The target is a DUF6908 domain-containing protein.

Target sequence: MANIYSRIYKKLEGLGVMDVTESVHLKSQGFMDLVIERLQENHYSLTHYFEQNGDLCPDPDMTIKIVPEMKIAEALTYQDQFCYRVVYPDLEHVNIKAKKELNAFLDQWLSNLKEQGFTWYKVPR

Starting minibinder sequence: NVSEERAIREIEEFVEELEEQEDLSEDALDELYSNFIDRIKRRYGLSDKELRFLFKKVRVIRPEFRNSPAFQRLMFFLRRRSRRRR

Predicted starting complex, target first:
């Protein structure tokens, strides 16, 4: 399966995202910290946190859904300081533009995270 | 976790109550959000990061909240409030 959703799944797997049971906080010199959270079964968030004067500044934050039996994953939401985007505004509708753009962003973001050294494979639990 | 479940229920109830109120000024909404955030953090011993984590869980658990203006404003307020603490 050579579609973007399979590619996203493989990149998440390579970063160890599915191994997170609650939360892990990753650091890589020169880059914003990355927090991976398991929100519910097959649902995770990826968040860059920037601390400013002791305050949390999440930018960006994405929620991701996994379908392990099909080995695919997709973006559900995106949030930064300026906007909030939702792929599925309700159970019956999809925002096609958001689906395309957010999954393309996620696909690229995961590649950047790997290149930047964010890998959850040696972090104590 | 009983504490987490109680906190999630309080968040759900707050959002539902706000969705039923249509005529609040921005200042009144900011005050309500600030008071709610302070109360829930104090009651459950939560940091801003932990509270944001619970908000994200609520959004996954209650799909109807994904597009809720009240809920989205609450999440945005938490981020803005952190900047104002300086």
């Amino acid at each position: 399966m050579a579609n973007i959703y399979s590619r996203i799944y493989k990149k998440l797997e390579g970063l160890g995202v599915m191994d997170v049971t609650e939360s892990v906080h990753l650091k890589s010199q020169g880059f914003m910290d990355l927090v991976i959270e398991r929100l519910q079964e097959n649902h995770y968030s990826l968040t860059h946190y920037f601390e400013q004067n002791g305050d949390l500044c999440p930018d960006p934050d994405m929620t991701i859904k996994i379908v392990p039996e099909m080995k695919i994953a997709e973006a559900l939401t995106y949030q930064d300081q300026f906007c909030y985007r939702v792929v599925y505004p309700d159970l019956e509708h999809v925002n096609i533009k958001a689906k395309k753009e957010l999954n393309a962003f996620l696909d690229q973001w995961l590649s950047n995270l790997k290149e930047q050294g964010f890998t959850w494979y040696k972090v104590p639990r | 976790n009983v504490s987490e479940e109680r906190a999630i229920r309080e968040i759900e109830e707050f959002v539902e109550e706000l969705e039923e109120q249509e005529d609040l000024s921005e200042d009144a909404l900011d005050e309500l959000y600030s008071n709610f955030i302070d109360r829930i953090k104090r009651r459950y011993g939560l940091s801003d990061k932990e509270l944001r984590f619970l908000f994200k869980k609520v959004r996954v658990i209650r799909p109807e909240f994904r597009n809720s203006p009240a809920f989205q404003r609450l999440m945005f307020f938490l981020r803005r409030r952190s900047r104002r603490r300086r």

All structures and binding outcomes described here are computed predictions, not measurements.

What does Lys49Gln do in binder helix 3, where the lysine hydrogen-bonds to target His25 and rests against Val35 and Tyr49? Predicted binding is reduced relative to the starting design, which serves as the reference until a variant beats it. The variant cannot be placed reliably on the target, so lost charge or reach is only a possible explanation.

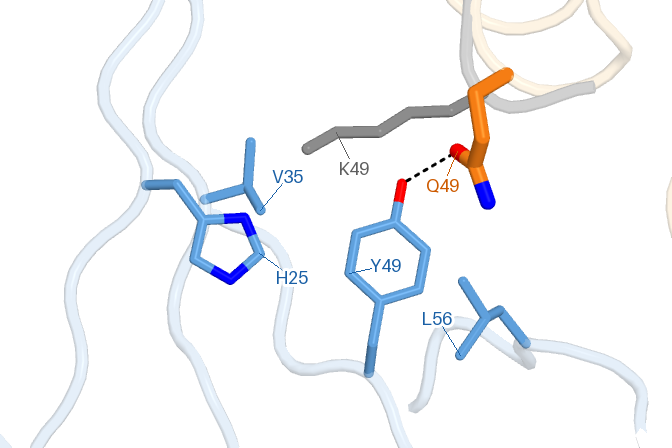
Lys49Gln, with the old side chain gray, the new one orange, and target His25, Val35 and Tyr49 blue. In every panel, a dashed line is a polar contact in that particular model; only those that persist from model to model count as bonds in the text.

Binder Arg59 lies against target Tyr84; how does Arg59Tyr fare? It ranks worse, with no dependable binding geometry. A rigid ring may fit here less easily than a flexible, charged chain.

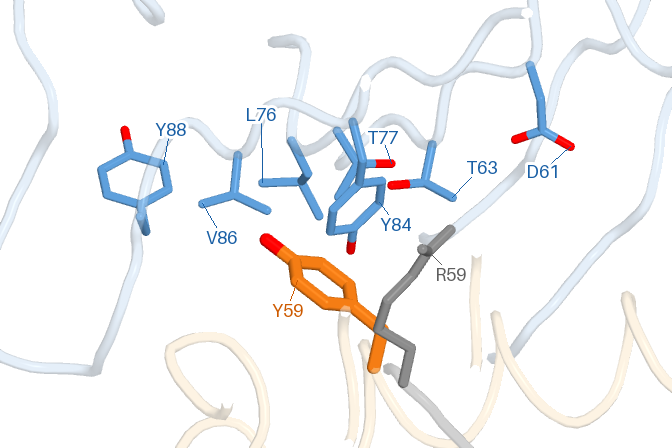
Arg59Tyr with target Asp61, Thr77 and Tyr84.

Binder Val60 nestles against target Leu39, Gln40 and His43. What follows from Val60Tyr? The variant is predicted to bind far more weakly. Its contacts are uncertain, but tyrosine is plausibly too bulky for this spot.

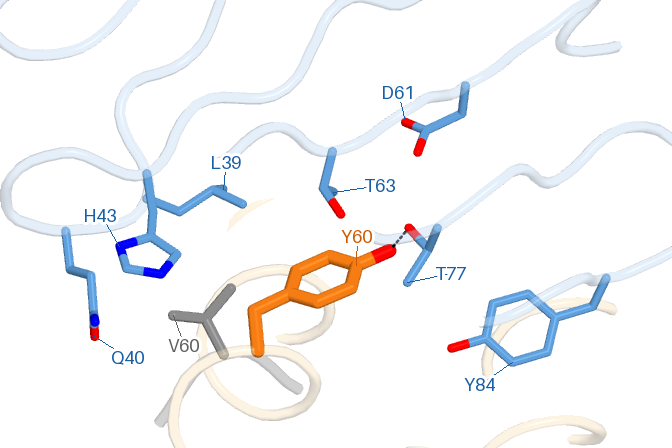
Val60Tyr among target Leu39, Gln40 and His43.

What about Val60Ala, facing the same target residues? This comes out far behind in the prediction, again without a settled placement. Alanine's methyl group probably leaves empty some of the space that valine fills.

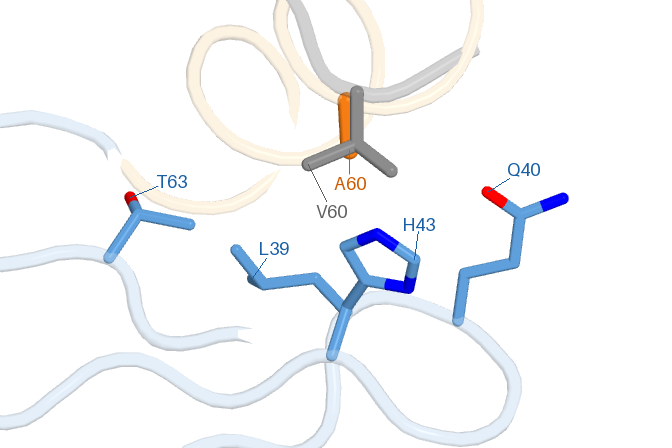
Val60Ala laid onto the reference pose, beside target Leu39, Gln40 and His43.

How does Val60Ile, which adds one carbon at that same patch, compare? It ranks worse, though by less than tyrosine or alanine. No trustworthy structure shows why, but the result suggests that shape matters as well as hydrophobicity.

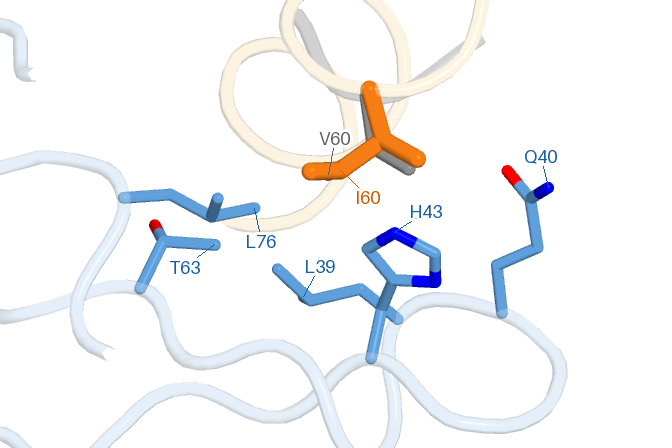
Val60Ile with target Leu39, Gln40 and His43.

Binder Lys56 forms salt bridges with target Glu37 and Asp61, hydrogen-bonds to Ser45 and Thr47, and touches Leu39, while binder loop residue Asn67 meets target Pro89. What happens with Lys56Thr plus Asn67Asp? Predicted binding is greatly reduced, and no clear complex emerges. Losing the lysine's polar network is a likely cause, although the loop substitution may contribute.

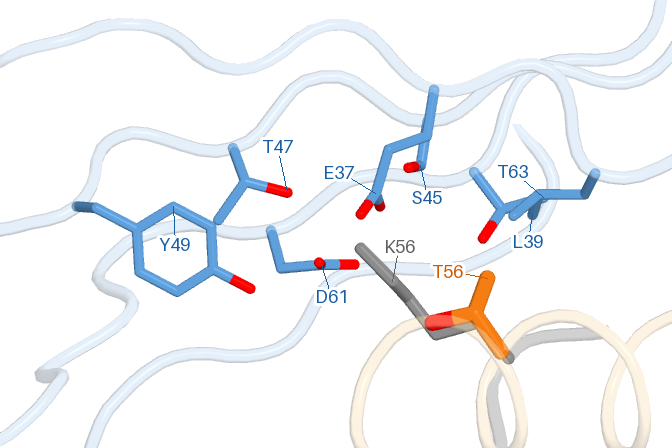
Lys56Thr laid onto the reference pose, with target Glu37, Ser45, Thr47 and Asp61.

And if Lys56Gln alone is made within that network? The variant ranks far worse and has no reliable placement. This trial isolates position 56: glutamine can still donate hydrogen bonds, so lysine's positive charge and reach toward the target's carboxylates seem to be what count.

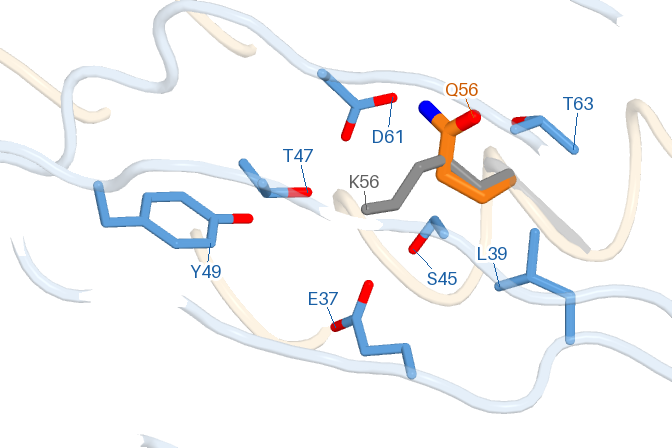
Lys56Gln laid onto the reference pose, with target Glu37, Ser45, Thr47 and Asp61.

Binder loop residue Arg66 makes a backbone hydrogen bond with target Tyr84 and also bonds to the backbone of target Tyr88, whereas binder Arg85 has no lasting partner. What comes of Arg66Lys with Arg85Pro? The pair is predicted to bind more weakly. Its contacts are unresolved, and either the shorter lysine or proline's constraint on the backbone could be responsible.

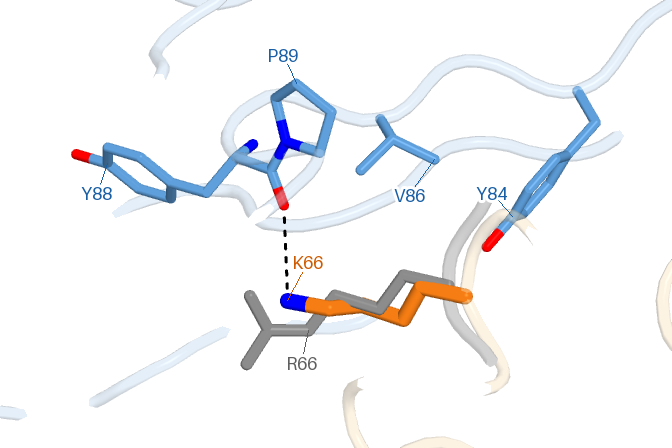
Arg66Lys near target Tyr84, Val86 and Tyr88.

Binder Phe53 lies across target Glu22, Glu37 and Leu39, one helical turn from binder Lys56 and its salt bridges. How do Phe53His and Lys56Leu fare together? They fall far behind in the prediction, with no well-defined binding mode. Leucine cannot form salt bridges, which may be explanation enough, and the histidine's own effect is unknown.

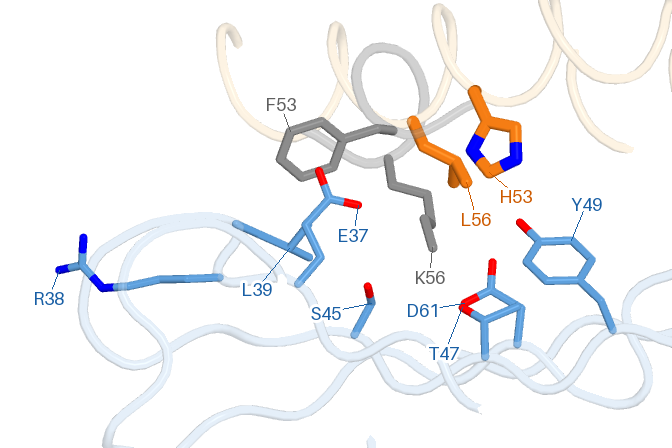
Phe53His and Lys56Leu with target Glu37, Leu39 and Asp61.

What if the same ring and salt-bridging lysine are changed by Phe53Lys and Lys56His? Predicted binding is again greatly reduced, and the placement is uncertain. A lysine one turn away apparently cannot make up for losing both the aromatic ring and Lys56, whose replacement is shorter and mostly neutral.

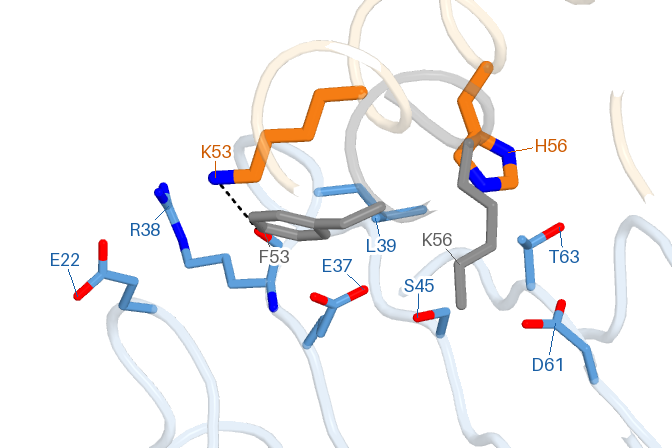
Phe53Lys and Lys56His with target Glu22, Glu37 and Asp61.

Binder Arg52 only grazes target Tyr49, and binder Arg85 holds no steady contact. What is the effect of Arg52Pro with Arg85Tyr? The variant ranks far worse, without a convincing complex. Proline lacks the backbone NH that a helix relies on and may distort helix 3, though the trial does not separate the two substitutions.

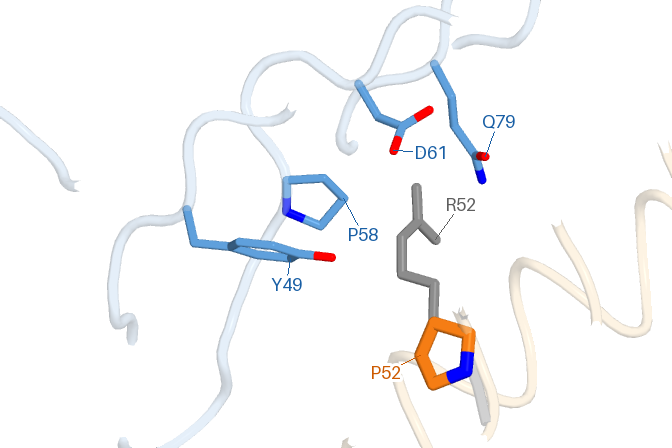
Arg52Pro near target Tyr49, Pro58 and Asp61.

In binder helix 4, Arg79 leans on target Pro58 and Gln81 and hydrogen-bonds to the backbone of Asp80 and Gln81. What does Arg79Ile do? It is predicted to bind far more tightly and becomes the reference. Ile79 sits against target Gln79 and Gln81. Elsewhere, binder Phe76 gains contact with target Gln81, binder Arg59 hydrogen-bonds to target Gln79, and binder Lys56 presses against target Asp61. A compact hydrophobic side chain seems to let both helices seat better, outweighing the lost hydrogen bonds.

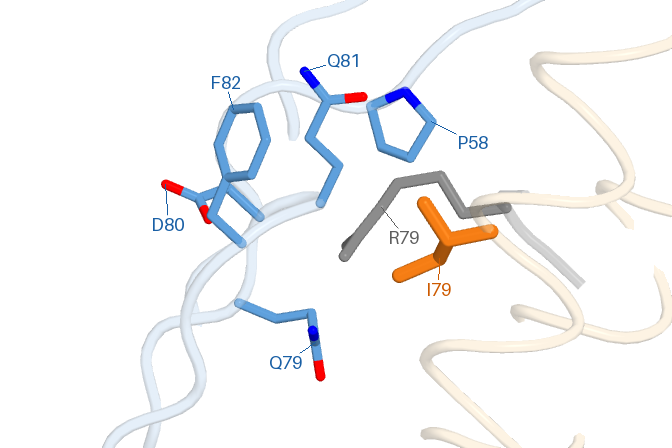
Arg79Ile with target Pro58, Gln79, Asp80 and Gln81.

Binder Arg59 now bonds to target Gln79 while lying against Tyr84, and binder Arg86 touches target Asp55. How does Arg59Met with Arg86Gln compare? It comes out behind in the prediction. Met59 contacts target Thr77 and Tyr84 but lacks the hydrogen bond, and Gln86 finds no steady partner. Binder Arg52 gains a salt bridge to target Asp61, yet removing two positive charges near an acidic surface may cost more.

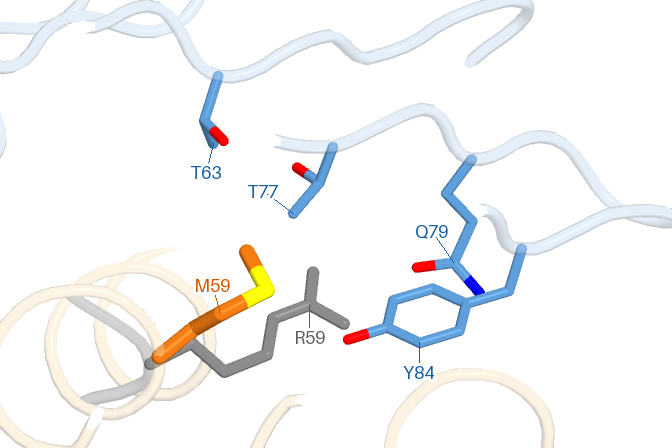
Arg59Met with target Thr77, Gln79 and Tyr84.

In the reference, binder Arg52 rests on target Pro58. What does Arg52Ile bring? Predicted binding is reduced. Ile52 makes no lasting contact, and binder Arg86 loses touch with target Asp55. Isoleucine is probably too short to reach the target from here.

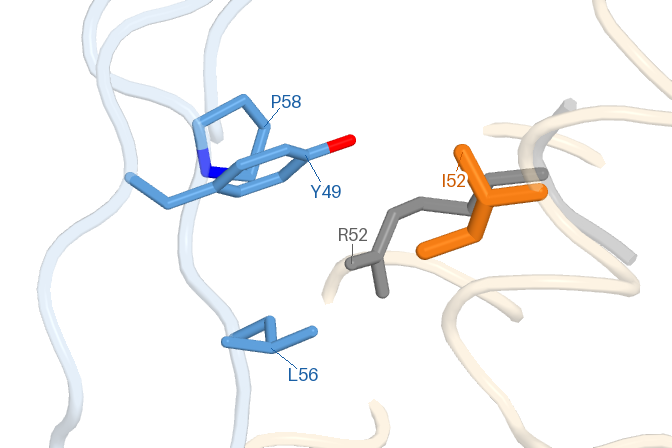
Arg52Ile with target Tyr49, Leu56 and Pro58.

What happens when Arg59Asp replaces the binder's link to target Gln79 and Tyr84, and Arg85Leu replaces a residue that just brushes target Asp55? The variant is predicted to bind much more weakly. Asp59 hydrogen-bonds to target Tyr84, and Leu85 has no stable partner. Binder Arg52 gains bonds to target Asp61 and Gln79, but binder Arg66 loses its hold on target Thr77 and Tyr84, as does binder Phe76 on target Gln81. A negative charge near the target's acidic residues is a plausible cause, though it is not tested alone.

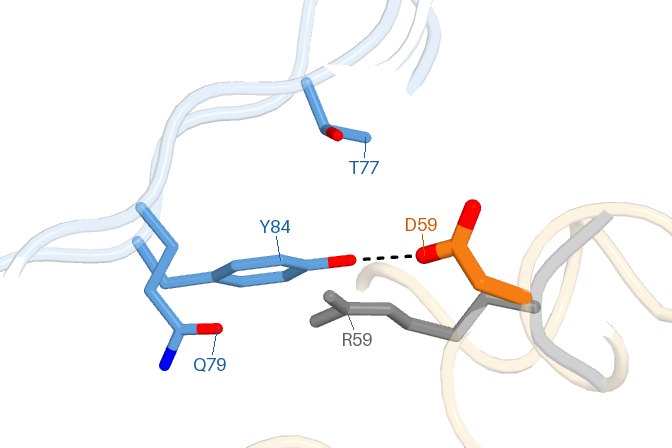
Arg59Asp with target Thr77, Gln79 and Tyr84.

Binder Val60 still meets target Leu39, Gln40 and His43; how does Val60Leu fare? Predicted binding is essentially unchanged, so the reference keeps valine. Leu60 touches the same residues, and binder Ile79 gains contact with target Pro58, while binder Lys56 and Arg66 lose some packing. Leucine may adapt better than the beta-branched isoleucine, but that substitution was made before Arg79Ile, so the comparison is imperfect.

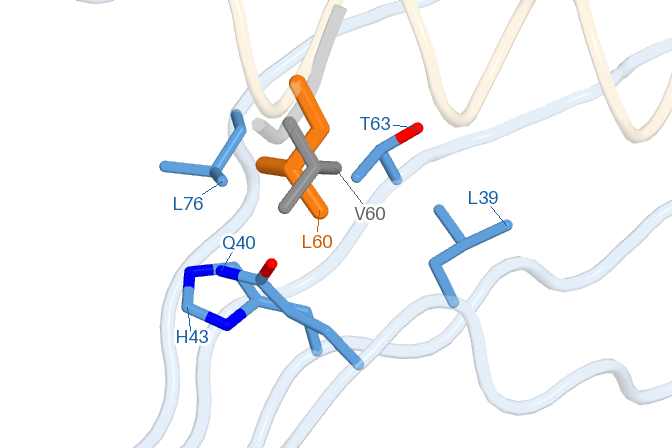
Val60Leu among target Leu39, Gln40 and His43.

What does Arg52Tyr do where the binder's arginine rests on target Pro58? It ranks better and is carried forward as the reference. Tyr52 lies against target Tyr49, Leu56 and Asp61 and hydrogen-bonds to Asp61. Binder Leu78 and Ile79 also reach target Leu56, and Ile79 meets target Pro58, although binder Arg59 loses its bond to target Gln79. Tyrosine probably suits this site because it combines reach, a broad ring and a hydroxyl donor.

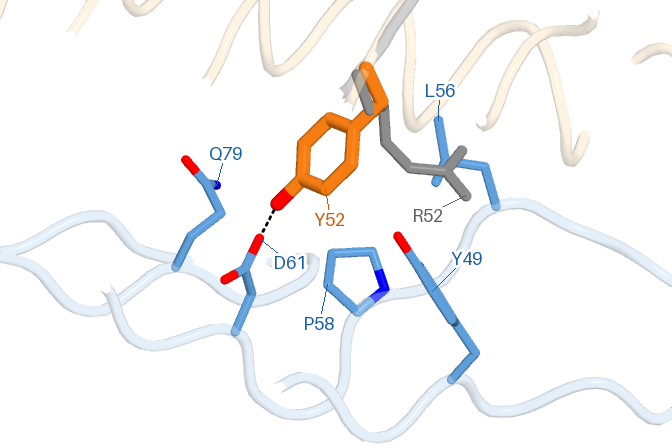
Arg52Tyr with target Tyr49, Leu56, Pro58 and Asp61.

Binder Lys49 now touches target Tyr49 and Leu56 and forms a salt bridge with Glu51, while binder Arg66 contacts target Thr77 and Val86 and has a backbone hydrogen bond with Tyr84. What follows from Lys49Arg plus Arg66Met? Predicted binding is improved, and both substitutions join the reference. Arg49 lies along target Tyr49, Gly54 and Leu56 and hydrogen-bonds to the backbone of Glu51, Gly54 and Asp55. Met66 keeps only the backbone bond, and binder Tyr52 loses contact with target Tyr49. Arginine's forked guanidinium group suits a loop's carbonyls and may explain the gain, but neither substitution is tested separately.

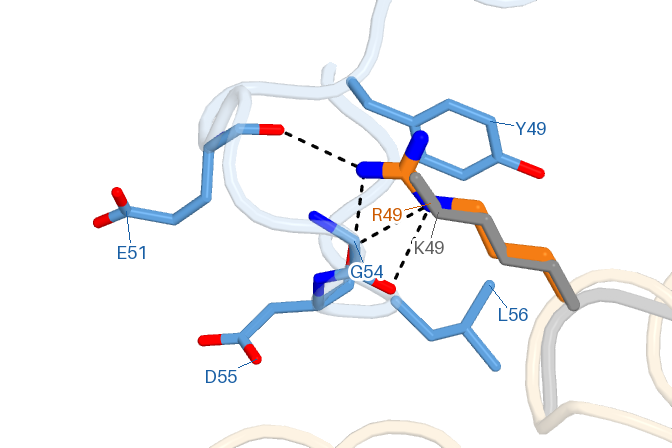
Lys49Arg with target Tyr49, Glu51, Gly54, Asp55 and Leu56.

The best design overall carries Lys49Arg, Arg52Tyr, Arg66Met and Arg79Ile. It has a confidently modelled interface and is predicted to bind far more tightly than the starting design.

Final sequence: NVSEERAIREIEEFVEELEEQEDLSEDALDELYSNFIDRIKRRYGLSDRELYFLFKKVRVIRPEFMNSPAFQRLMFFLIRRSRRRR

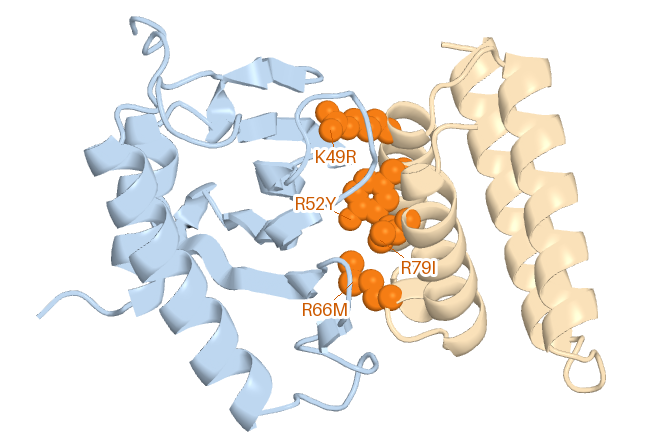
The whole final complex, with the target pale blue, the binder pale orange, and the side chains that differ from the start as orange spheres.

Against this target, the predictions favor a binder whose helix 3 places Lys56 between target Glu37 and Asp61, with Tyr52 also bonding to Asp61. They favor valine or leucine at binder position 60, and long, positively charged side chains at 49 and 59, facing the target's Glu51 to Leu56 loop and Tyr84 respectively. Binder Phe53 covers target Leu39, though its own contribution is untested. On helix 4 they favor a compact hydrophobic residue at 79, supported by Phe76 and Leu78. Binder position 66 appears able to do without a charge while keeping its backbone hydrogen bond.

The predictions disfavor replacing Lys56, and likewise glutamine at 49, isoleucine at 52, tyrosine at 59, and alanine, tyrosine or isoleucine at 60. On the less direct evidence of paired substitutions, they also argue against an acidic residue at 59 and a proline within helix 3.